# Exploring a minibinder for an anti-sigma factor antagonist

The target was an anti-sigma factor antagonist from Actinomycetes.

Target sequence: MRDSDPTSTEPTPLSDLSAPEPVDARLTVDLVFDDGTVIVSPVGELDYDSVHVLRGRLREALDRSAERVVVDCRGIAFCDSTGLNLLLTTRLEALRAQRTLVLARVASPMARLLELTGTDAVFDIRPDLTAPAAC

Starting binder sequence: PPPRRPPLPPRNVERVRRFLRRVRDDPIIAAVEDEAGEFVYLVVERIGGRYRILAERDSEDEPVVYEADDPEAALREFVGQ

The predicted pose of the binder on its target:
Amino acid sequence: MRDSDPTSTEPTPLSDLSAPEPVDARLTVDLVFDDGTVIVSPVGELDYDSVHVLRGRLREALDRSAERVVVDCRGIAFCDSTGLNLLLTTRLEALRAQRTLVLARVASPMARLLELTGTDAVFDIRPDLTAPAAC
Amino acid sequence: PPPRRPPLPPRNVERVRRFLRRVRDDPIIAAVEDEAGEFVYLVVERIGGRYRILAERDSEDEPVVYEADDPEAALREFVGQ
């Protein structure tokens, strides 16, 4: 009956499931599927403690895309070099799988962090989620 | 009287503390927002056993460097002044 309680301990039954520890709740990630493209929309703080949430969703996005994964950066309230490194690693994985990774709607402070890490020229950065190459 | 620079919110102070405790050979680079809404761009390094925080603001012409022999002392230099 109750056989799937390995290490998780819930000290109280109902109303005292009071405060989930917020580390994972600080970042949520939605996927939207649009004809060969997967749009990944992280909202919240992308840092050492939350990066695993985005990593899992990016892996799903790569598996389910045919051409492109777009990371919508508008909802990222905080980012550090750990989060940027995940995006770099994901870009390499996308290239190996014959996909592209695009960062959309990057603004300060993230734009500045890309400069400080020397990676701003590495990414395909777009102002919009749906803009084709408008050149 | 308040400090010359707006303080960081406590959660961003805690982030900087964590950076100082975690930093090794590779620098940790981040942006944290102060209470006035300005971003402070940080490079946190450990060099020769000392801890360094380089802090840059758009409102200031030059970065400011804070150094100390241990993480809590470096944090005090950064947040207290």
């Amino acid at each position: 009956m109750r056989d799937s309680d390995p290490t998780s301990t819930e000290p109280t039954p109902l109303s005292d499931l009071s405060a989930p520890e917020p580390v994972d709740a600080r970042l949520t990630v939605d996927l939207v599927f649009d004809d060969g493209t997967v749009i990944v929309s992280p909202v919240g703080e992308l840092d050492y403690d939350s990066v695993h949430v985005l990593r899992g969703r990016l892996r799903e996005a790569l598996d389910r895309s045919a051409e492109r994964v777009v990371v919508d950066c508008r909802g990222i309230a905080f980012c550090d070099s750990t989060g940027l490194n995940l995006l770099l690693t994901t870009r390499l994985e996308a290239l190996r799988a014959q996909r592209t990774l695009v960062l959309a709607r990057v603004a300060s402070p993230m734009a500045r962090l890309l400069e400080l890490t020397g990676t701003d020229a590495v990414f395909d950065i777009r102002p919009d989620l749906t803009a084709p190459a408008a050149c | 009287p308040p400090p010359r620079r707006p303080p960081l919110p406590p959660r961003n102070v805690e982030r900087v503390r964590r950076f100082l405790r975690r930093v090794r050979d590779d620098p940790i680079i981040a942006a944290v927002e102060d209470e006035a809404g300005e971003f402070v761009y940080l490079v946190v390094e450990r060099i020769g056993g000392r801890y360094r925080i380089l802090a840059e603001r758009d409102s200031e012409d030059e970065p400011v460097v804070y150094e100390a022999d241990d993480p809590e002392a470096a944090l005090r230099e950064f947040v207290g002044q």

All structures and binding effects were computed rather than measured, with designs compared by a model's score for the interface.

## Trial 1: Arg18Ile

Arg18Ile, in the binder's first helix, made predicted binding weaker than that of the starting design. The arginine had formed a salt bridge with target Asp49, despite lying near the like charge of target Arg26. Isoleucine is short and uncharged, so losing that bridge was a plausible cause, although the variant could not be placed on the target with confidence. The starting design remained the current lead.

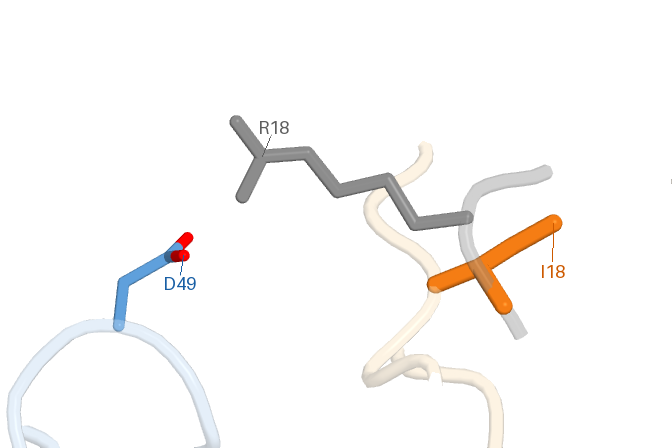
Arg18Ile laid onto the earlier design's pose, with the old side chain in gray, the new one in orange and target Asp49 in blue. The close-ups each come from a single predicted structure, whose polar contacts are dashed; a bond that most other predictions lack is treated as absent in the text.

## Trial 2: Arg15Ala

Predicted affinity was lower with Arg15Ala, one turn earlier in the same helix, and the substitution was dropped. Binder Arg15 had paired its charge with target Glu45 while resting against target Phe78. Alanine's methyl group offers neither the charge nor the reach, which probably explained the decline, but no reliable pose emerged to show it.

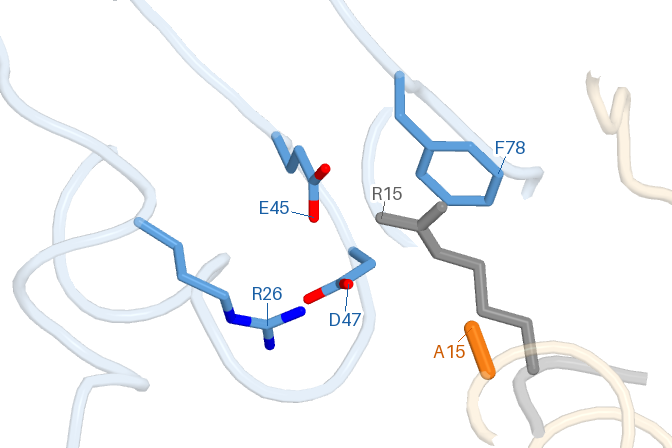
Arg15Ala laid onto the earlier design's pose, with target Arg26, Glu45, Asp47 and Phe78.

## Trial 3: Ala73Glu

Ala73Glu, in the binder's second helix, left computed binding about the same. Neither side chain made a lasting contact with the target, so the added charge had no evident partner there. Elsewhere, binder Ala31 lost contact with target Leu113 at no apparent cost. The starting design stayed in place.

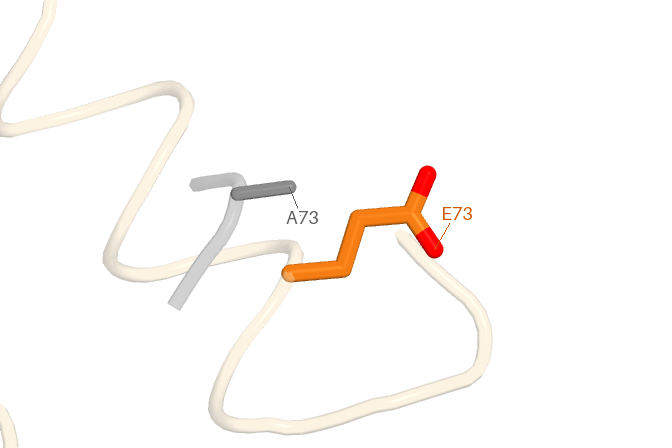
Ala73Glu, with no target residue close enough to be drawn.

## Trial 4: Phe19His

The first-helix substitution Phe19His was inferior by the score and was not kept. The phenylalanine had only grazed target Phe78 and Asp80. Histidine retains a fairly bulky ring while making it more polar, but the variant's placement was uncertain, and such faint original contacts did not explain the loss.

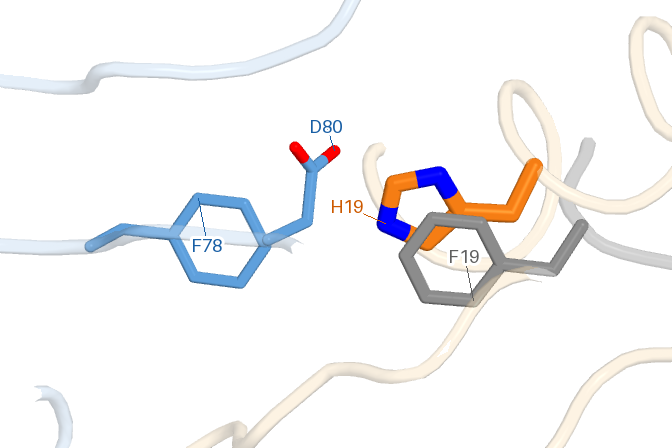
Phe19His beside target Phe78 and Asp80.

## Trial 5: Arg22Met

Computed binding went down with Arg22Met, further along the first helix, so the arginine stayed. It had lain against target Tyr48, whereas the methionine variant yielded no dependable pose. Arginine's flat, positively charged tip can interact favorably with an aromatic ring, and methionine may have supplied length without the chemistry this spot preferred.

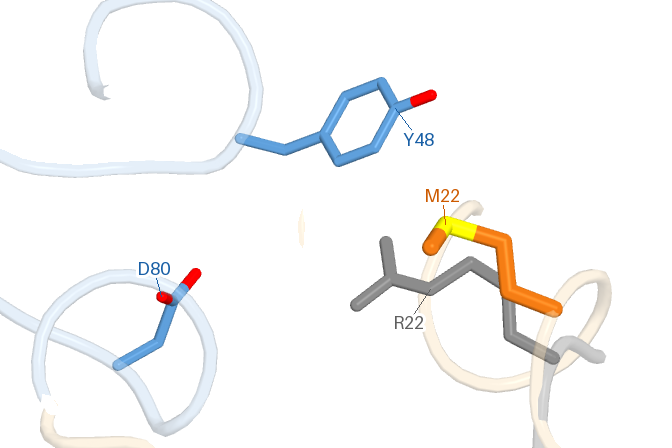
Arg22Met with target Tyr48 and Asp80.

## Trial 6: Ala31Val

Ala31Val, in the binder's first strand, made predicted binding stronger. Alanine had touched target Pro109 and Leu113; valine kept both contacts and reached target Arg112 as well. Its branched, nonpolar side chain probably fitted this helical patch more fully.

Contacts also shifted elsewhere. Binder Arg18 gained a salt bridge to target Asp47, and binder Phe19 settled against target Phe78 and Asp80. The salt bridges from binder Arg11 to target Glu45 and from binder Glu56 to target Arg112 disappeared, as did the contact between binder Tyr41 and target Pro109. This variant became the current lead.

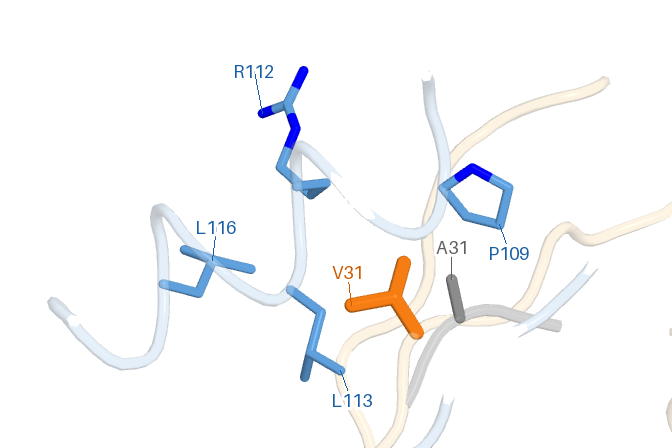
Ala31Val among target Pro109, Arg112, Leu113 and Leu116.

## Trial 7: Phe19Ala

With Phe19Ala in the first helix, predicted affinity was far higher. In the current lead, the phenylalanine had pressed against target Phe78 and Asp80. Alanine made no persistent target contact, and the bridge from binder Arg18 to target Asp47 vanished too.

The contacts alone therefore did not explain the gain. One possibility was that a ring here, whether phenylalanine or histidine, hindered the fit of the surrounding interface, although histidine had been tried before Val31 was present. Phe19Ala was carried forward alongside Ala31Val.

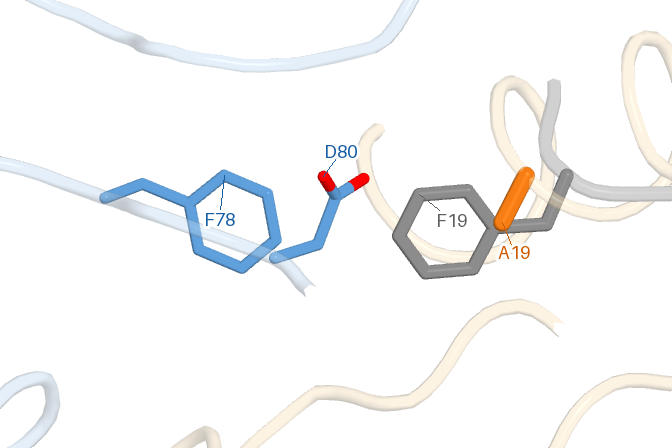
Phe19Ala next to target Phe78 and Asp80.

## Trial 8: Asp58Glu

The loop substitution Asp58Glu made no appreciable difference to predicted binding. Aspartate had lacked a steady partner on the target, while glutamate, longer by one methylene group, formed a salt bridge with target Arg112. Such a pairing can cost about as much in lost hydration and flexibility as it returns, which may have happened here. The current lead kept Asp58.

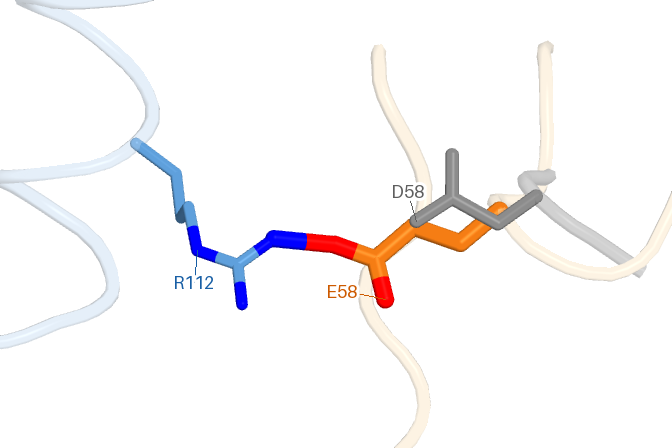
Asp58Glu with target Arg112.

## Trial 9: Asp26Arg

Computed binding went up when Asp26Arg reversed a charge in the loop preceding the binder's first strand. The aspartate had made no stable target contact, and the arginine merely brushed target Asn85. So light a touch seemed insufficient to explain the gain; removing the aspartate might instead have improved the local electrostatics or loop shape. The current lead now carried Phe19Ala/Asp26Arg/Ala31Val.

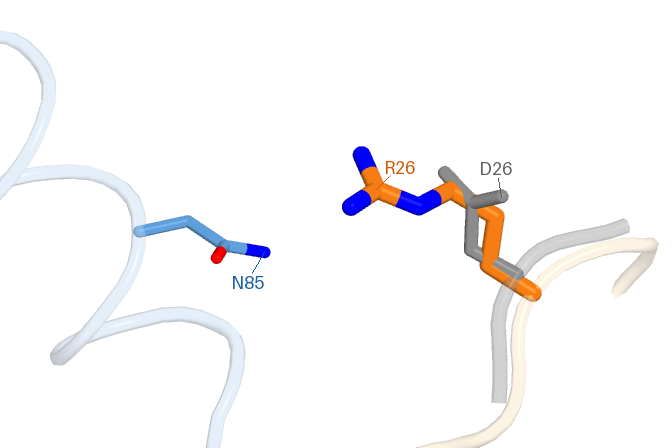
The binder's Asp26Arg substitution near target Asn85.

## Trial 10: Pro27Gln

Pro27Gln, at the next loop position, was comparable to the current lead by the score and was not adopted. Both proline and glutamine only skimmed target Ser81. Proline's ring restricts the backbone, but the result suggested that this constraint was not essential when a flexible, polar residue took its place.

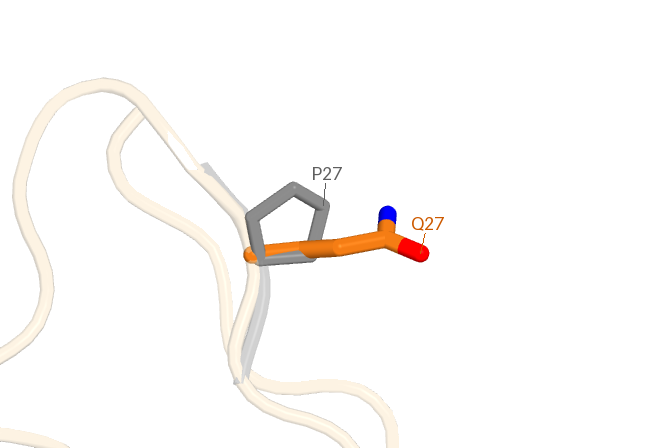
Pro27Gln, with the old binder laid onto the new pose and no target residue near enough to be drawn.

## Trial 11: Ala30Phe

Predicted affinity held roughly level with Ala30Phe in the first strand. The much larger phenylalanine contacted the same target residues as alanine, Phe78 and Asp80. Binder Arg18 also gained a salt bridge to target Asp47, and binder Arg22 came against target Asp49. The site apparently had room for a ring without rewarding it, and Ala30 was retained.

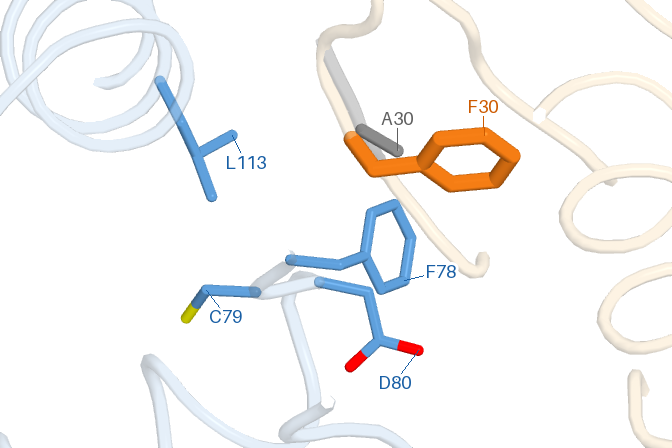
Ala30Phe with target Phe78, Cys79, Asp80 and Leu113.

## Trial 12: Phe39Tyr

In the binder's second strand, Phe39Tyr left predicted binding essentially unchanged. Tyrosine preserved the packing against target Ser108, Pro109 and Arg112 and added a hydrogen bond to that serine, while binder Arg22 picked up contact with target Asp49. The new hydrogen bond may simply have replaced one with water. Phenylalanine stayed in the current lead.

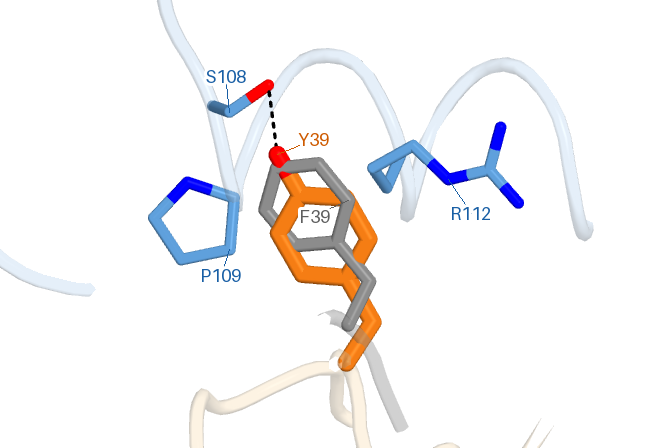
Phe39Tyr alongside target Ser108, Pro109 and Arg112.

## Trial 13: Arg26His

Arg26His in the binder's loop gave about the same computed binding, so the arginine was kept. Histidine lost the glancing contact with target Asn85 and found no regular partner, while binder Arg22 gained packing against target Asp49. This supported the inference that the earlier benefit at binder position 26 came mostly from removing aspartate, with little owed to a particular arginine contact.

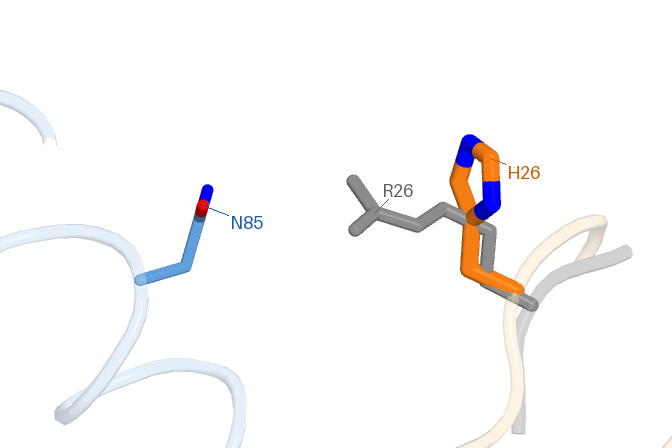
The binder's Arg26His substitution with target Asn85.

## Trial 14: Pro27Met

Predicted binding was far weaker with Pro27Met in the same loop, and the variant was discarded. Proline had made only marginal contact with target Ser81, and no trustworthy pose was found with methionine. Since glutamine had been tolerated, loss of proline's rigidity could not be the whole explanation. A long hydrophobic side chain might have favored another loop arrangement, but the contacts left the cause open.

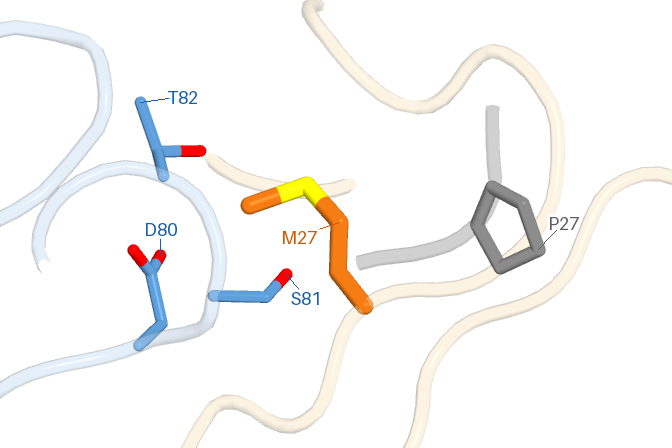
Pro27Met laid onto the earlier design's pose, with target Asp80, Ser81 and Thr82.

## Trial 15: Val31Ser

Val31Ser, in the first strand, lowered predicted affinity. Serine still touched target Arg112 but gave up valine's contacts with target Pro109 and Leu113. Valine had now outperformed both alanine and serine, consistent with a patch that preferred some nonpolar bulk to a small or polar side chain. The current lead retained Val31.

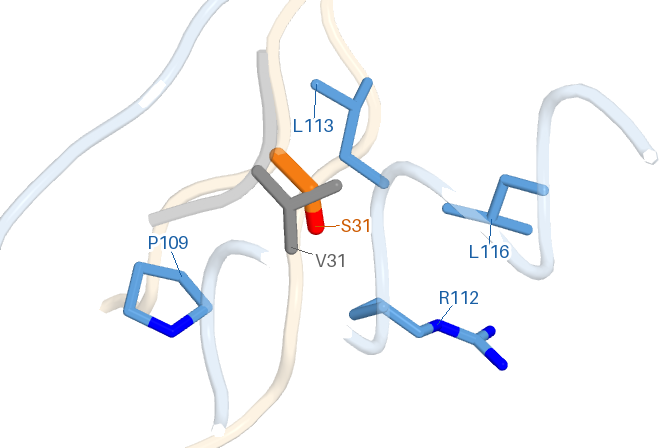
Val31Ser with target Pro109, Arg112, Leu113 and Leu116.

## Trial 16: Tyr41Arg

The second-strand substitution Tyr41Arg was on a par with the current lead by the score and was not carried forward. Both residues leaned on target Leu116. Although arginine ends in a charge, its stem is hydrocarbon, which probably let it stand in for the tyrosine ring against the leucine.

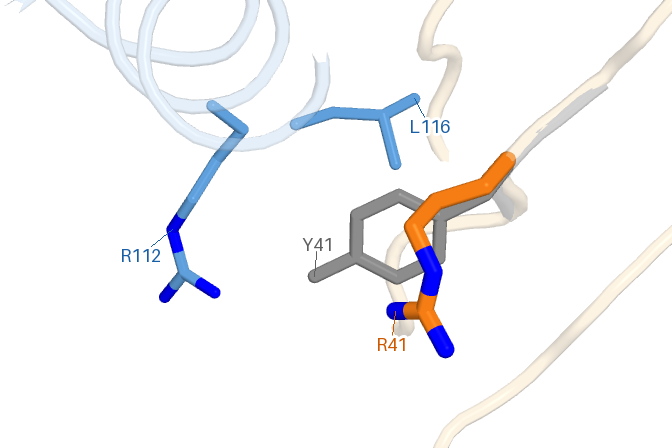
Tyr41Arg beside target Arg112 and Leu116.

## Trial 17: Arg18Trp

Computed binding went down sharply with Arg18Trp in the first helix. In the current lead, binder Arg18 lay against target Arg26, despite their like charges, and formed a salt bridge with target Asp49. Tryptophan only rested against that aspartate. A bulky, neutral ring system was probably a poor replacement in these charged surroundings, and the substitution was rejected.

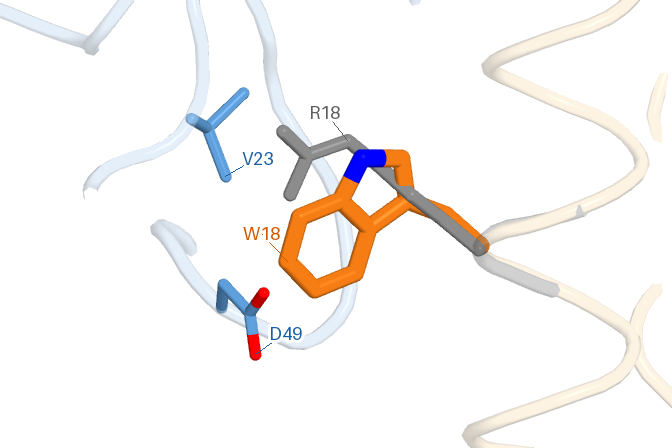
Arg18Trp with target Val23 and Asp49, the old binder laid onto the new pose.

## Trial 18: Arg18Tyr

Arg18Tyr was inferior to the current lead by the score and was set aside. Tyrosine contacted target Arg26 and Asp49 and replaced the salt bridge to the aspartate with a hydrogen bond. Elsewhere, binder Val32 lost contact with target Phe78. The hydrogen bond may have made the decline milder than with tryptophan, but isoleucine, tryptophan and tyrosine had all fallen short of arginine, pointing to the value of the charge pair.

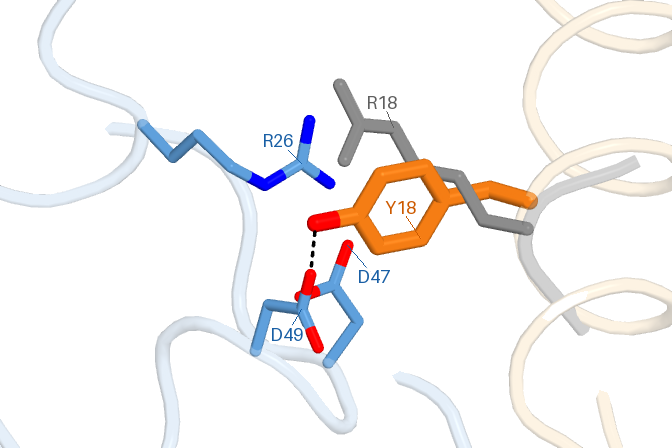
Arg18Tyr with target Arg26, Asp47 and Asp49.

## The final design: Phe19Ala/Asp26Arg/Ala31Val

The best design overall combined Phe19Ala/Asp26Arg/Ala31Val. Its predicted binding was far stronger than that of the starting design, and its interface was modelled with confidence.

Final binder sequence: PPPRRPPLPPRNVERVRRALRRVRDRPIIAVVEDEAGEFVYLVVERIGGRYRILAERDSEDEPVVYEADDPEAALREFVGQ

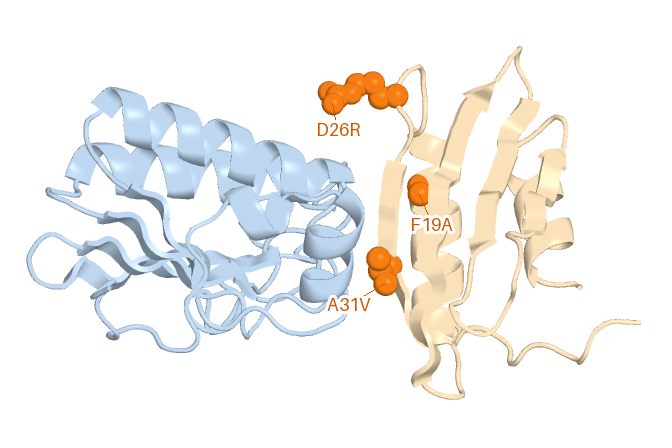
The whole final complex, with the target in pale blue, the binder in pale orange and the side chains changed by Phe19Ala/Asp26Arg/Ala31Val as orange spheres.

## What this target wants from a binder

The predictions favored a row of arginines on the binder's first helix, facing acidic and aromatic residues in the target's loops. In the final design, binder Arg15 paired with target Glu45 and lay against target Phe78. Binder Arg18 and Arg22 both formed salt bridges with target Asp49, and the latter also contacted target Tyr48. Every neutral replacement tried at these positions lowered predicted affinity.

The binder's strands supplied the rest of the interface. Binder Ile29 made backbone hydrogen bonds with target Ser81, while binder Ile28, Ala30 and Val32 together covered target Phe78 and Asp80. At binder position 31, the predictions preferred nonpolar, branched valine against target Pro109, Arg112 and Leu113. Either phenylalanine or tyrosine served at binder position 39, and either tyrosine or arginine at position 41.

Beside these contacts, the predictions favored a small residue at binder position 19, and arginine or histidine over aspartate at position 26. They argued against the rings tried at positions 18 and 19, methionine at 27, and alanine or serine at 31. Extra bulk at 30, a hydrogen bond at 39 and a salt bridge at 58 brought no clear benefit, while the largest predicted gain came from trimming a side chain that had been touching the target.